An arginine on one of the target's strands placed a positive charge beside a stretch of strand that ran from small and branched hydrophobic residues into three consecutive acidic ones. This site belonged to a Roadblock/LC7 domain-containing protein from unclassified Actinomycetota, and the binder was a 71-residue minibinder. Structures and outcomes alike were computed, so every statement about binding is a prediction rather than a measurement.

Target sequence: MNRRPVIVAIEEDADGDDVRVTITLDWEGRRHYGTAVGSAERSHRPRVAAEAALEAVERVGGNLQAELMAVATAEIGEARVALAQVRLGEDGEVLVGTALLADADPSLAAVRAVMAALNRRLGRVL

Starting binder: MEKEVKVENGGEVYTVKGIKEIDGFVYFDVEYKGERNTFIYAKDSEEYKKAMKKYEEALEEEEEEEEEEEQ

Predicted starting complex, target first:
């Protein structure tokens, strides 16, 4: 019985104008890593983290042909929510995932949103 | 001088500015090359255990050095 991939680590290493984000996922006792480099500006880091998360998920699920379309923060009532939009495969199916920010780091919330968008597909394939 | 702990990880030296836990994740607020960064680990992970062990060992070494200087 397979469980969903679990976030183990998020590491942001800023150096000048760039940040390297590495995401570590655990799946069936194996570590899967995704990495992305982008702007070190605070407002851009959640997007870089989401890109890294997508790569990590691709390593878990294999040939998903996924593209990160957007990452955003929205307010719904009194809640702040991270949103991720992902496009899958040649069909161009669009998936949306969400995660509460609450007291969490915006990058963690963005990573959770990407994984939420993809979890149902990963659960069906695995 | 700040009373912050310097930790070696992967051949690089980081200054740990603070540690907090939120919802099963532990956040290490660090400084490296003058930049503030965040390392986030799931609390039960081996990655967290390694990071915390390095932090605790570095903290103990600084405390031992202070005691030796006091005579």
């Amino acid at each position: 019985m397979n469980r969903r991939p679990v976030i183990v680590a998020i590491e942001e290493d800023a150096d000048g104008d760039d940040v390297r984000v590495t995401i570590t996922l655990d799946w069936e006792g194996r570590r899967h890593y995704g990495t992305a480099v982008g702007s070190a500006e605070r407002s851009h880091r959640p997007r870089v983290a989401a890109e890294a998360a997508l790569e990590a998920v691709e390593r878990v699920g294999g040939n998903l042909q996924a593209e990160l379309m957007a990452v955003a923060t929205a307010e719904i009532g009194e809640a702040r929510v991270a949103l991720a939009q992902v496009r899958l495969g040649e069909d161009g199916e669009v998936l949306v995932g969400t995660a509460l920010l609450a007291d969490a780091d915006p990058s963690l919330a963005a990573v959770r949103a990407v994984m939420a968008a993809l979890n149902r597909r990963l659960g069906r394939v695995l | 001088m700040e009373k912050e702990v310097k930790v070696e990880n992967g051949g690089e030296v980081y200054t740990v500015k603070g540690i907090k836990e939120i919802d099963g994740f532990v956040y290490f607020d660090v400084e490296y090359k003058g930049e503030r960064n965040t390392f986030i680990y799931a609390k039960d992970s081996e990655e967290y255990k390694k990071a915390m062990k390095k932090y605790e060992e570095a903290l103990e070494e600084e405390e031992e050095e202070e005691e030796e200087e006091e005579q």

The binder's fourth strand paired with the target, its T38, I40 and A42 forming backbone hydrogen bonds with target E12, I10 and V8, respectively. Binder F25 lay against target I7 and L108, and binder Y27 met target D105. From the binder's helix, E47 reached the arginine, target R31. Each step was compared with its parent, the best design up to that point.

With E to A at position 47, the binder in step 1 was predicted to grip the target far worse. The glutamate had rested on target V8 and formed a salt bridge with target R31, whereas the variant could not be placed reliably on the target. Alanine has neither the charge nor the reach for that bridge, which probably contributed.

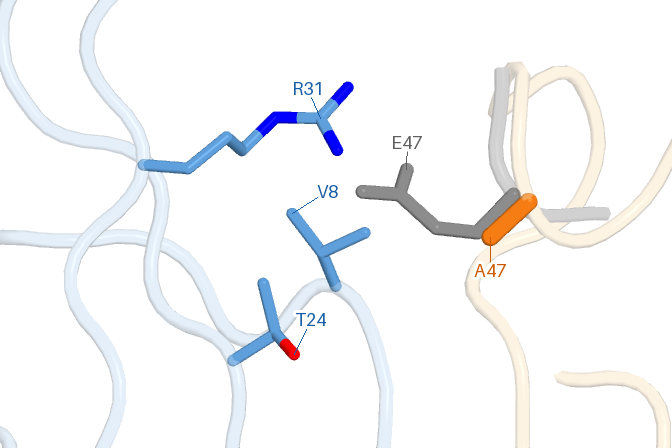
E to A at position 47 near target V8, T24 and R31, with the old side chain gray, the new one orange and target residues blue. Throughout, dashed lines are the polar contacts of just the one model drawn; a bond that most other predictions lack is treated as absent in the text.

In step 2, the binder bearing N to Q at position 37 and I to L at position 40 underperformed the parent in predicted binding. Both lay in the pairing strand. Glutamine kept the hydrogen bond to the backbone of target A14 but lost contact with target E12, while leucine stayed on target I10 but left target D105. Either loss of packing could have mattered.

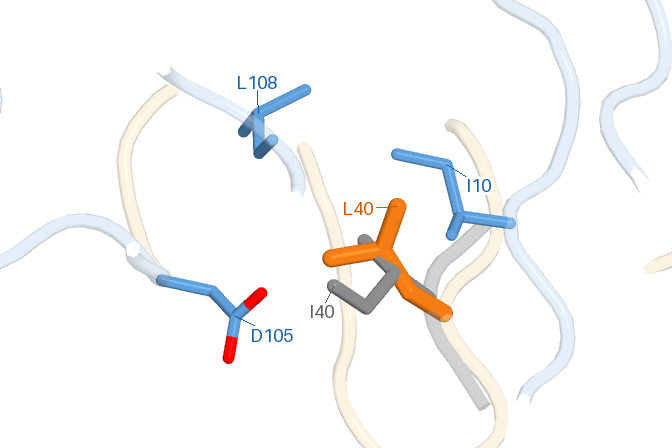
I to L at position 40, with target I10, D105 and L108.

In step 3, E to I at position 2 seemed inconsequential for modelled binding. Neither side chain made lasting contact with the target from this binder loop, and the parent was retained.

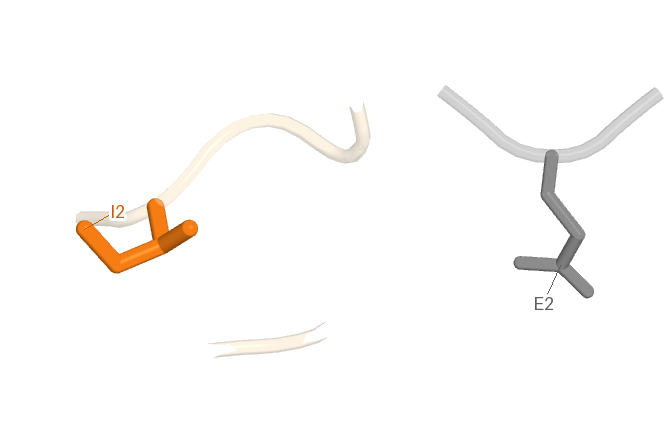
E to I at position 2, with the old binder laid onto the new pose and no target residue close enough to draw.

With R to Q at position 36 and Y to N at position 41, the binder in step 4 was expected to hold the target far less well. Position 36 only grazed the target before and after. Farther along the pairing strand, Y41 had covered target A9 and E11 and hydrogen-bonded to the latter, while asparagine merely brushed target V8 and A9. Losing the tyrosine was the likelier cause, although it was not tested alone.

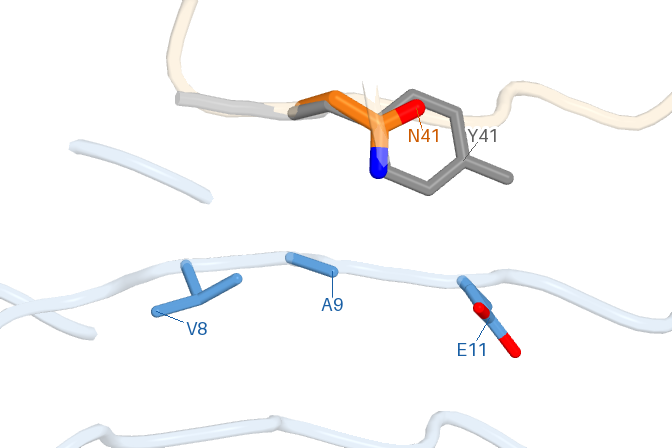
Y to N at position 41, with target V8, A9 and E11.

The binder bearing A to V at position 42 and E to D at position 46 fell short of the parent in the prediction for step 5. Valine preserved the backbone pairing and packing with target V8, and helix position 46 remained at the fringe of target R31. The contacts did not explain the decline.

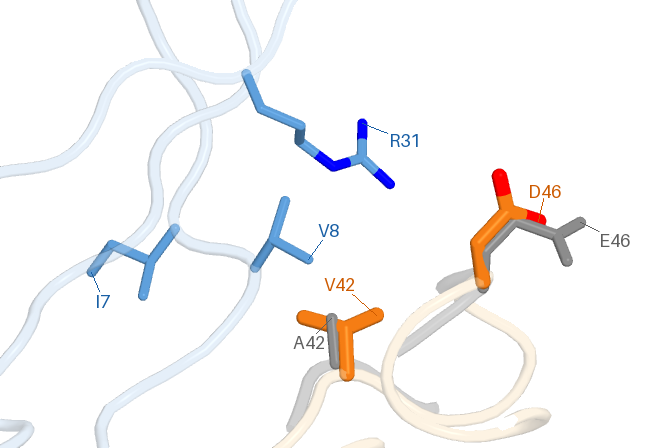
A to V at position 42 and E to D at position 46, with target I7, V8 and R31.

In step 6, I to A at position 40 together with S to I at position 45 appeared highly unfavorable to predicted binding. Binder I40 had packed against target I10 and D105, and the binder's loop residue S45 had skimmed target V8. The variant had no dependable bound arrangement. Removing hydrophobic bulk from the middle of the pairing strand was a plausible cause, but the larger loop residue could also have interfered.

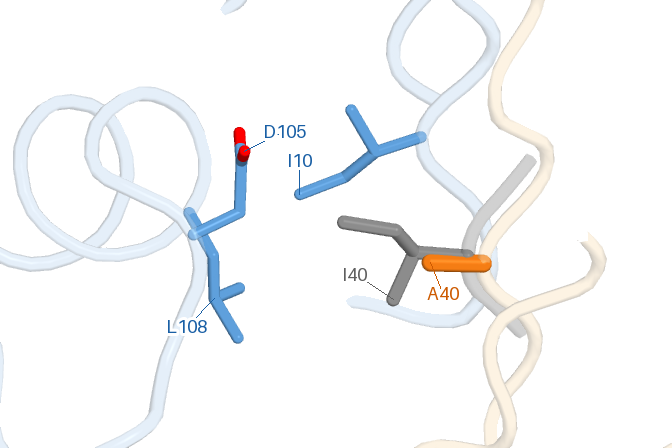
I to A at position 40, with target I10, D105 and L108.

With E to D at position 47, the binder in step 7 had a weaker computed grip. Aspartate retained both the contact with target V8 and the salt bridge with target R31. Being one methylene shorter, it may have made them with poorer geometry, suggesting that length mattered as well as charge.

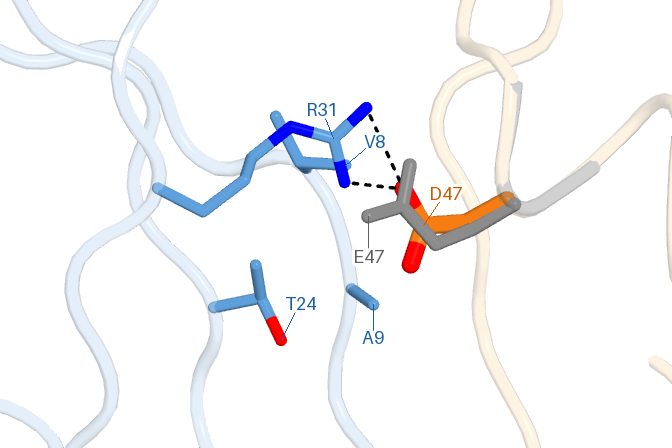
E to D at position 47, with target V8, A9, T24 and R31.

In step 8, the binder bearing E to W at position 35 and E to R at position 46 was predicted to perform like the parent. On the fourth strand, tryptophan turned glancing contacts with target A14 and G16 into packing and hydrogen-bonded to the latter's backbone. The new arginine pressed against target R31, bringing like charges together. A gain and a penalty may have cancelled, and neither replacement was kept.

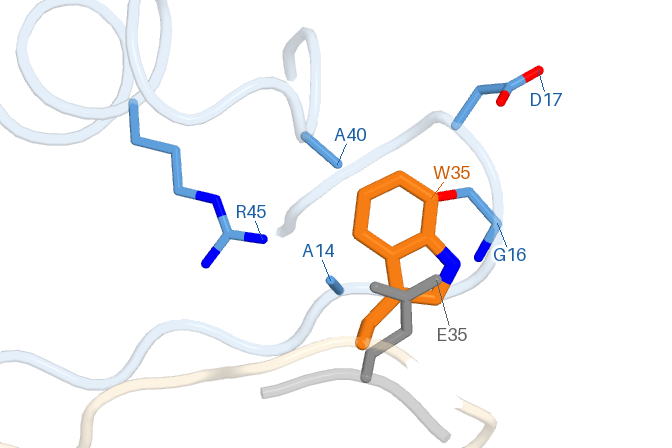
E to W at position 35, with target A14, G16 and R45.

Placed in the parent in step 9, E to F at position 47 seemed strongly unfavorable to modelled binding. No trustworthy placement on the target emerged. An aromatic ring might suit target V8 but cannot form a salt bridge with target R31, so hydrophobic bulk was apparently no substitute for glutamate.

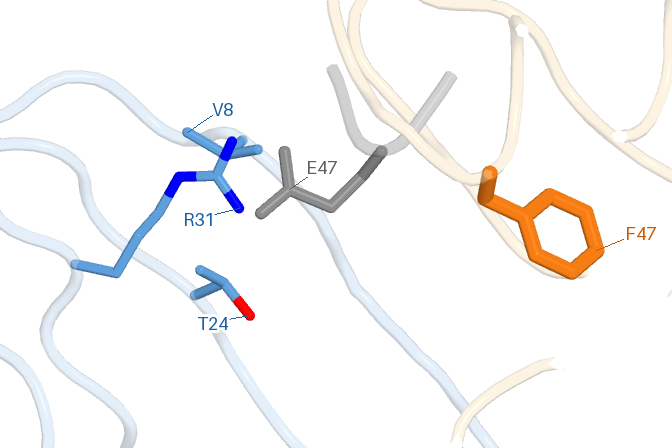
E to F at position 47, with target V8, T24 and R31.

With A to L at position 42, the binder in step 10 was predicted to grip the target better. Like alanine, leucine paired with and lay against target V8. Elsewhere, binder E35 settled onto target A14 and binder T38 gained a hydrogen bond with target E12. Leucine may have covered the hydrophobic end of the target strand more fully. Valine branches closer to the backbone and might fit differently, though it had not been tried alone. This design became the parent.

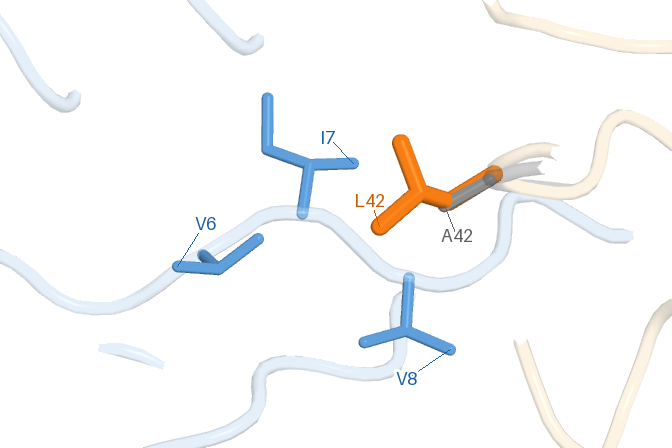
A to L at position 42, with target V6, I7 and V8.

The binder bearing T to N at position 38 and I to W at position 40 underperformed this parent in the calculation for step 11. Strand pairing survived, but asparagine lost threonine's additional hydrogen bond with target E12. Tryptophan kept target I10 and D105 and reached target L108, while binder D23 gained a salt bridge with target R112. The lost bond or an awkward fit of the large ring may have outweighed these additions.

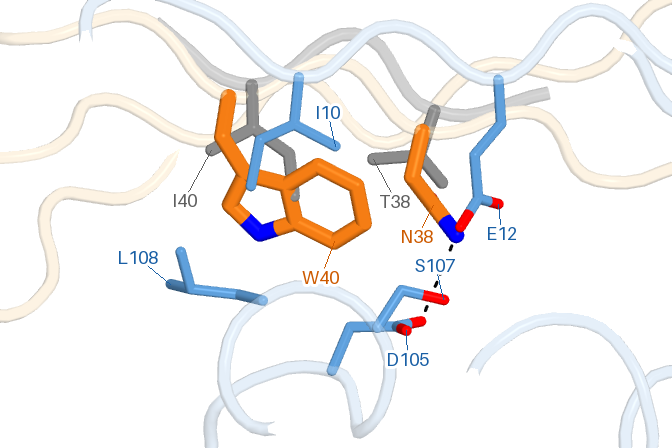
T to N at position 38 and I to W at position 40, with target I10, E12, D105 and L108.

In step 12, N to L at position 37 with T to R at position 38 seemed favorable to predicted binding. Asparagine had contacted target E12 and D13 and hydrogen-bonded to the backbone of target A14, whereas leucine packed against target E12 and A14. Arginine preserved the bonds with target E12 and added a salt bridge with target D105. Binder N9 and Y14 gained hydrogen bonds around target D13, and binder E35 left target A14. A positive charge plausibly suited this acidic surface, but the replacements were not separated. Both were carried forward with L42.

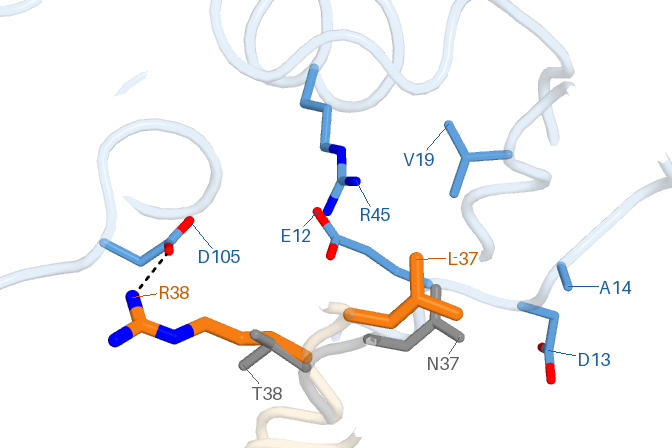
N to L at position 37 and T to R at position 38, with target E12, D13, A14 and D105.

With Y to H at position 32, the binder in step 13 had about the same expected grip. This third-strand position exchanged packing on target A14 for a hydrogen bond to target D13. Neighboring contacts rearranged with no evident net benefit, and tyrosine was retained.

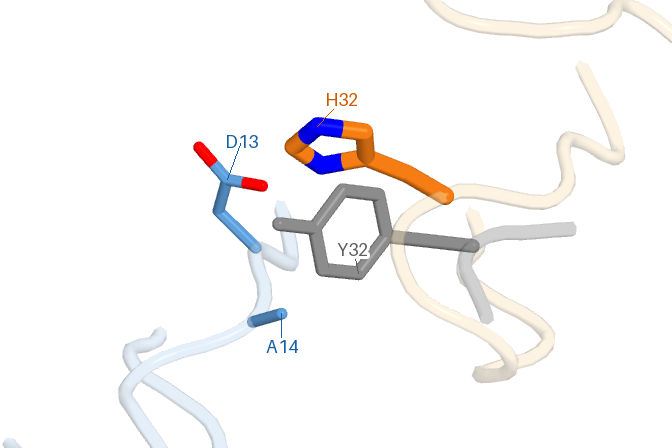
Y to H at position 32, with target D13 and A14.

In step 14, the binder bearing E to P at position 46 performed like the parent in modelled binding. Both residues made only marginal contact with target R31. Proline is often tolerated at the start of a helix, where this one sat, but it was not adopted.

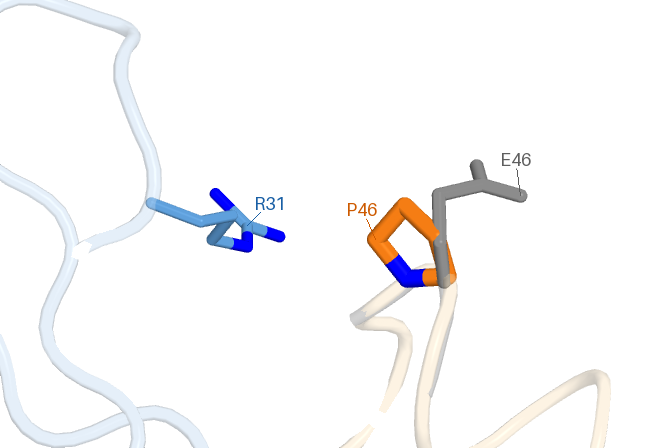
E to P at position 46, with target R31.

In step 15, K to R at position 54 appeared to make little difference to predicted binding. The replacement conserved the charge of a helix position that had no persistent target contact either way. Binder N9 and Y14 lost hydrogen bonds to target D13 and A14, respectively, suggesting that these bonds contributed little.

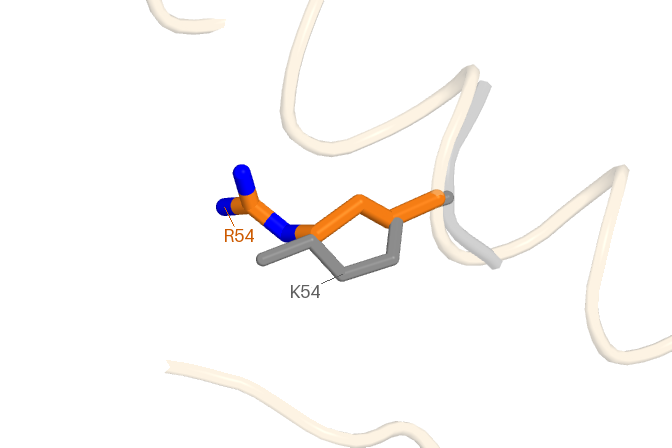
K to R at position 54, with no target residue close enough to draw.

With D to P at position 29, the binder in step 16 was computed to grip the target worse. Neither residue engaged the target steadily, yet the interface shifted. Among other changes, binder R38 gained bonds to target E12 and S107, and binder F39 lost contact with target D13. Proline lacks a backbone amide hydrogen and may have distorted the binder's third strand, disturbing the pairing strand indirectly.

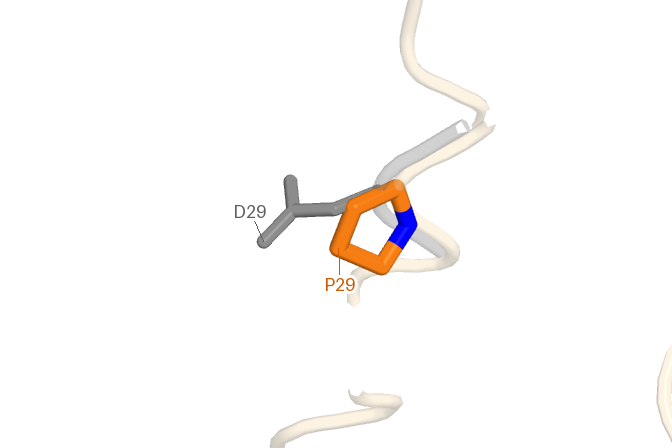
D to P at position 29, with no target residue near enough to show.

In step 17, the binder bearing both Y to H at position 32 and E to P at position 46 roughly matched the parent in predicted binding. Histidine gave up tyrosine's packing and only brushed target D13 and A14, while proline stayed at the edge of target R31. Two individually neutral replacements thus remained neutral together, and the parent was unchanged.

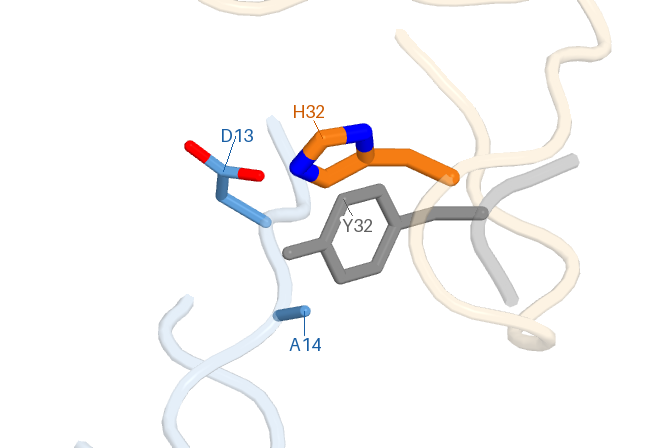
Y to H at position 32, beside target D13 and A14.

Placed in the parent in step 18, R to Q at position 36 seemed inconsequential for computed binding. The hydrogen bond to target R45 came from the binder's backbone and survived the replacement. Although the parent differed, this supported attributing the decline in step 4 to the loss of binder Y41.

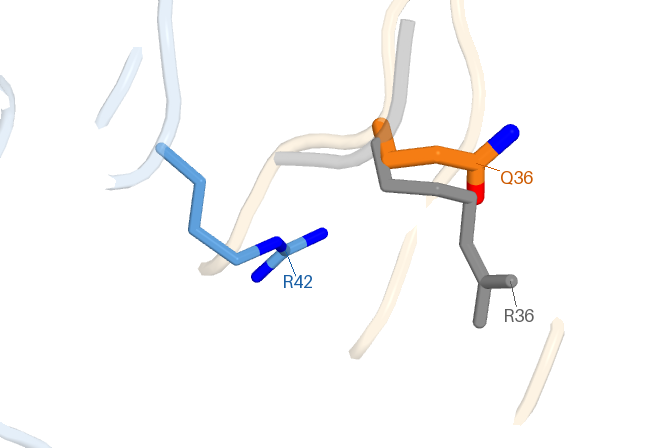
R to Q at position 36, with target R42.

The best design overall came from step 12 and was predicted to bind far better than the starting binder. It carried N to L at position 37, T to R at position 38 and A to L at position 42.

Final binder: MEKEVKVENGGEVYTVKGIKEIDGFVYFDVEYKGERLRFIYLKDSEEYKKAMKKYEEALEEEEEEEEEEEQ

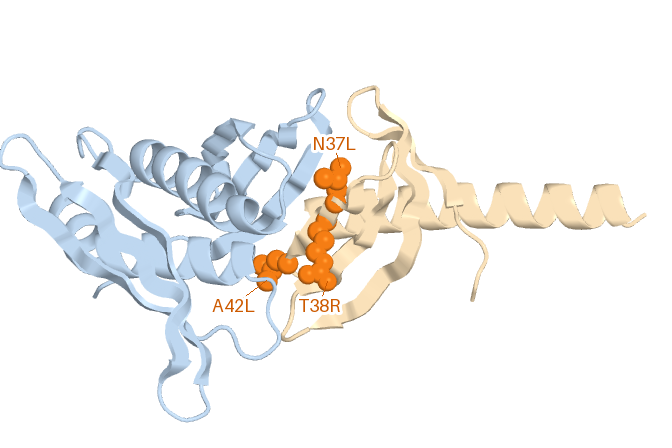
The final complex, with the target pale blue, the binder pale orange and side chains that differ from the start shown as orange spheres.

The predictions favored a binder strand paired with target V8, I10 and E12, carrying side chains suited to each stretch of the surface. Leucine at binder position 42, against target V8, was the only replacement beneficial on its own. Leucine at 37 and arginine at 38 were favored as a pair, offering packing on target E12 and A14 and a countercharge for target D105. Isoleucine at 40 and a hydrogen-bonding tyrosine ring at 41 appeared worth preserving, although that evidence came from double replacements. The clearest preference was for glutamate at binder position 47, with the charge and length to meet target R31.

The predictions argued against shortening that glutamate or removing its charge, shrinking the side chains at binder positions 40 and 41, and placing proline in the supporting strand at 29. The replacements tried singly at binder positions 2, 32, 36, 46 and 54 mattered little, and added contacts did not by themselves ensure stronger predicted binding.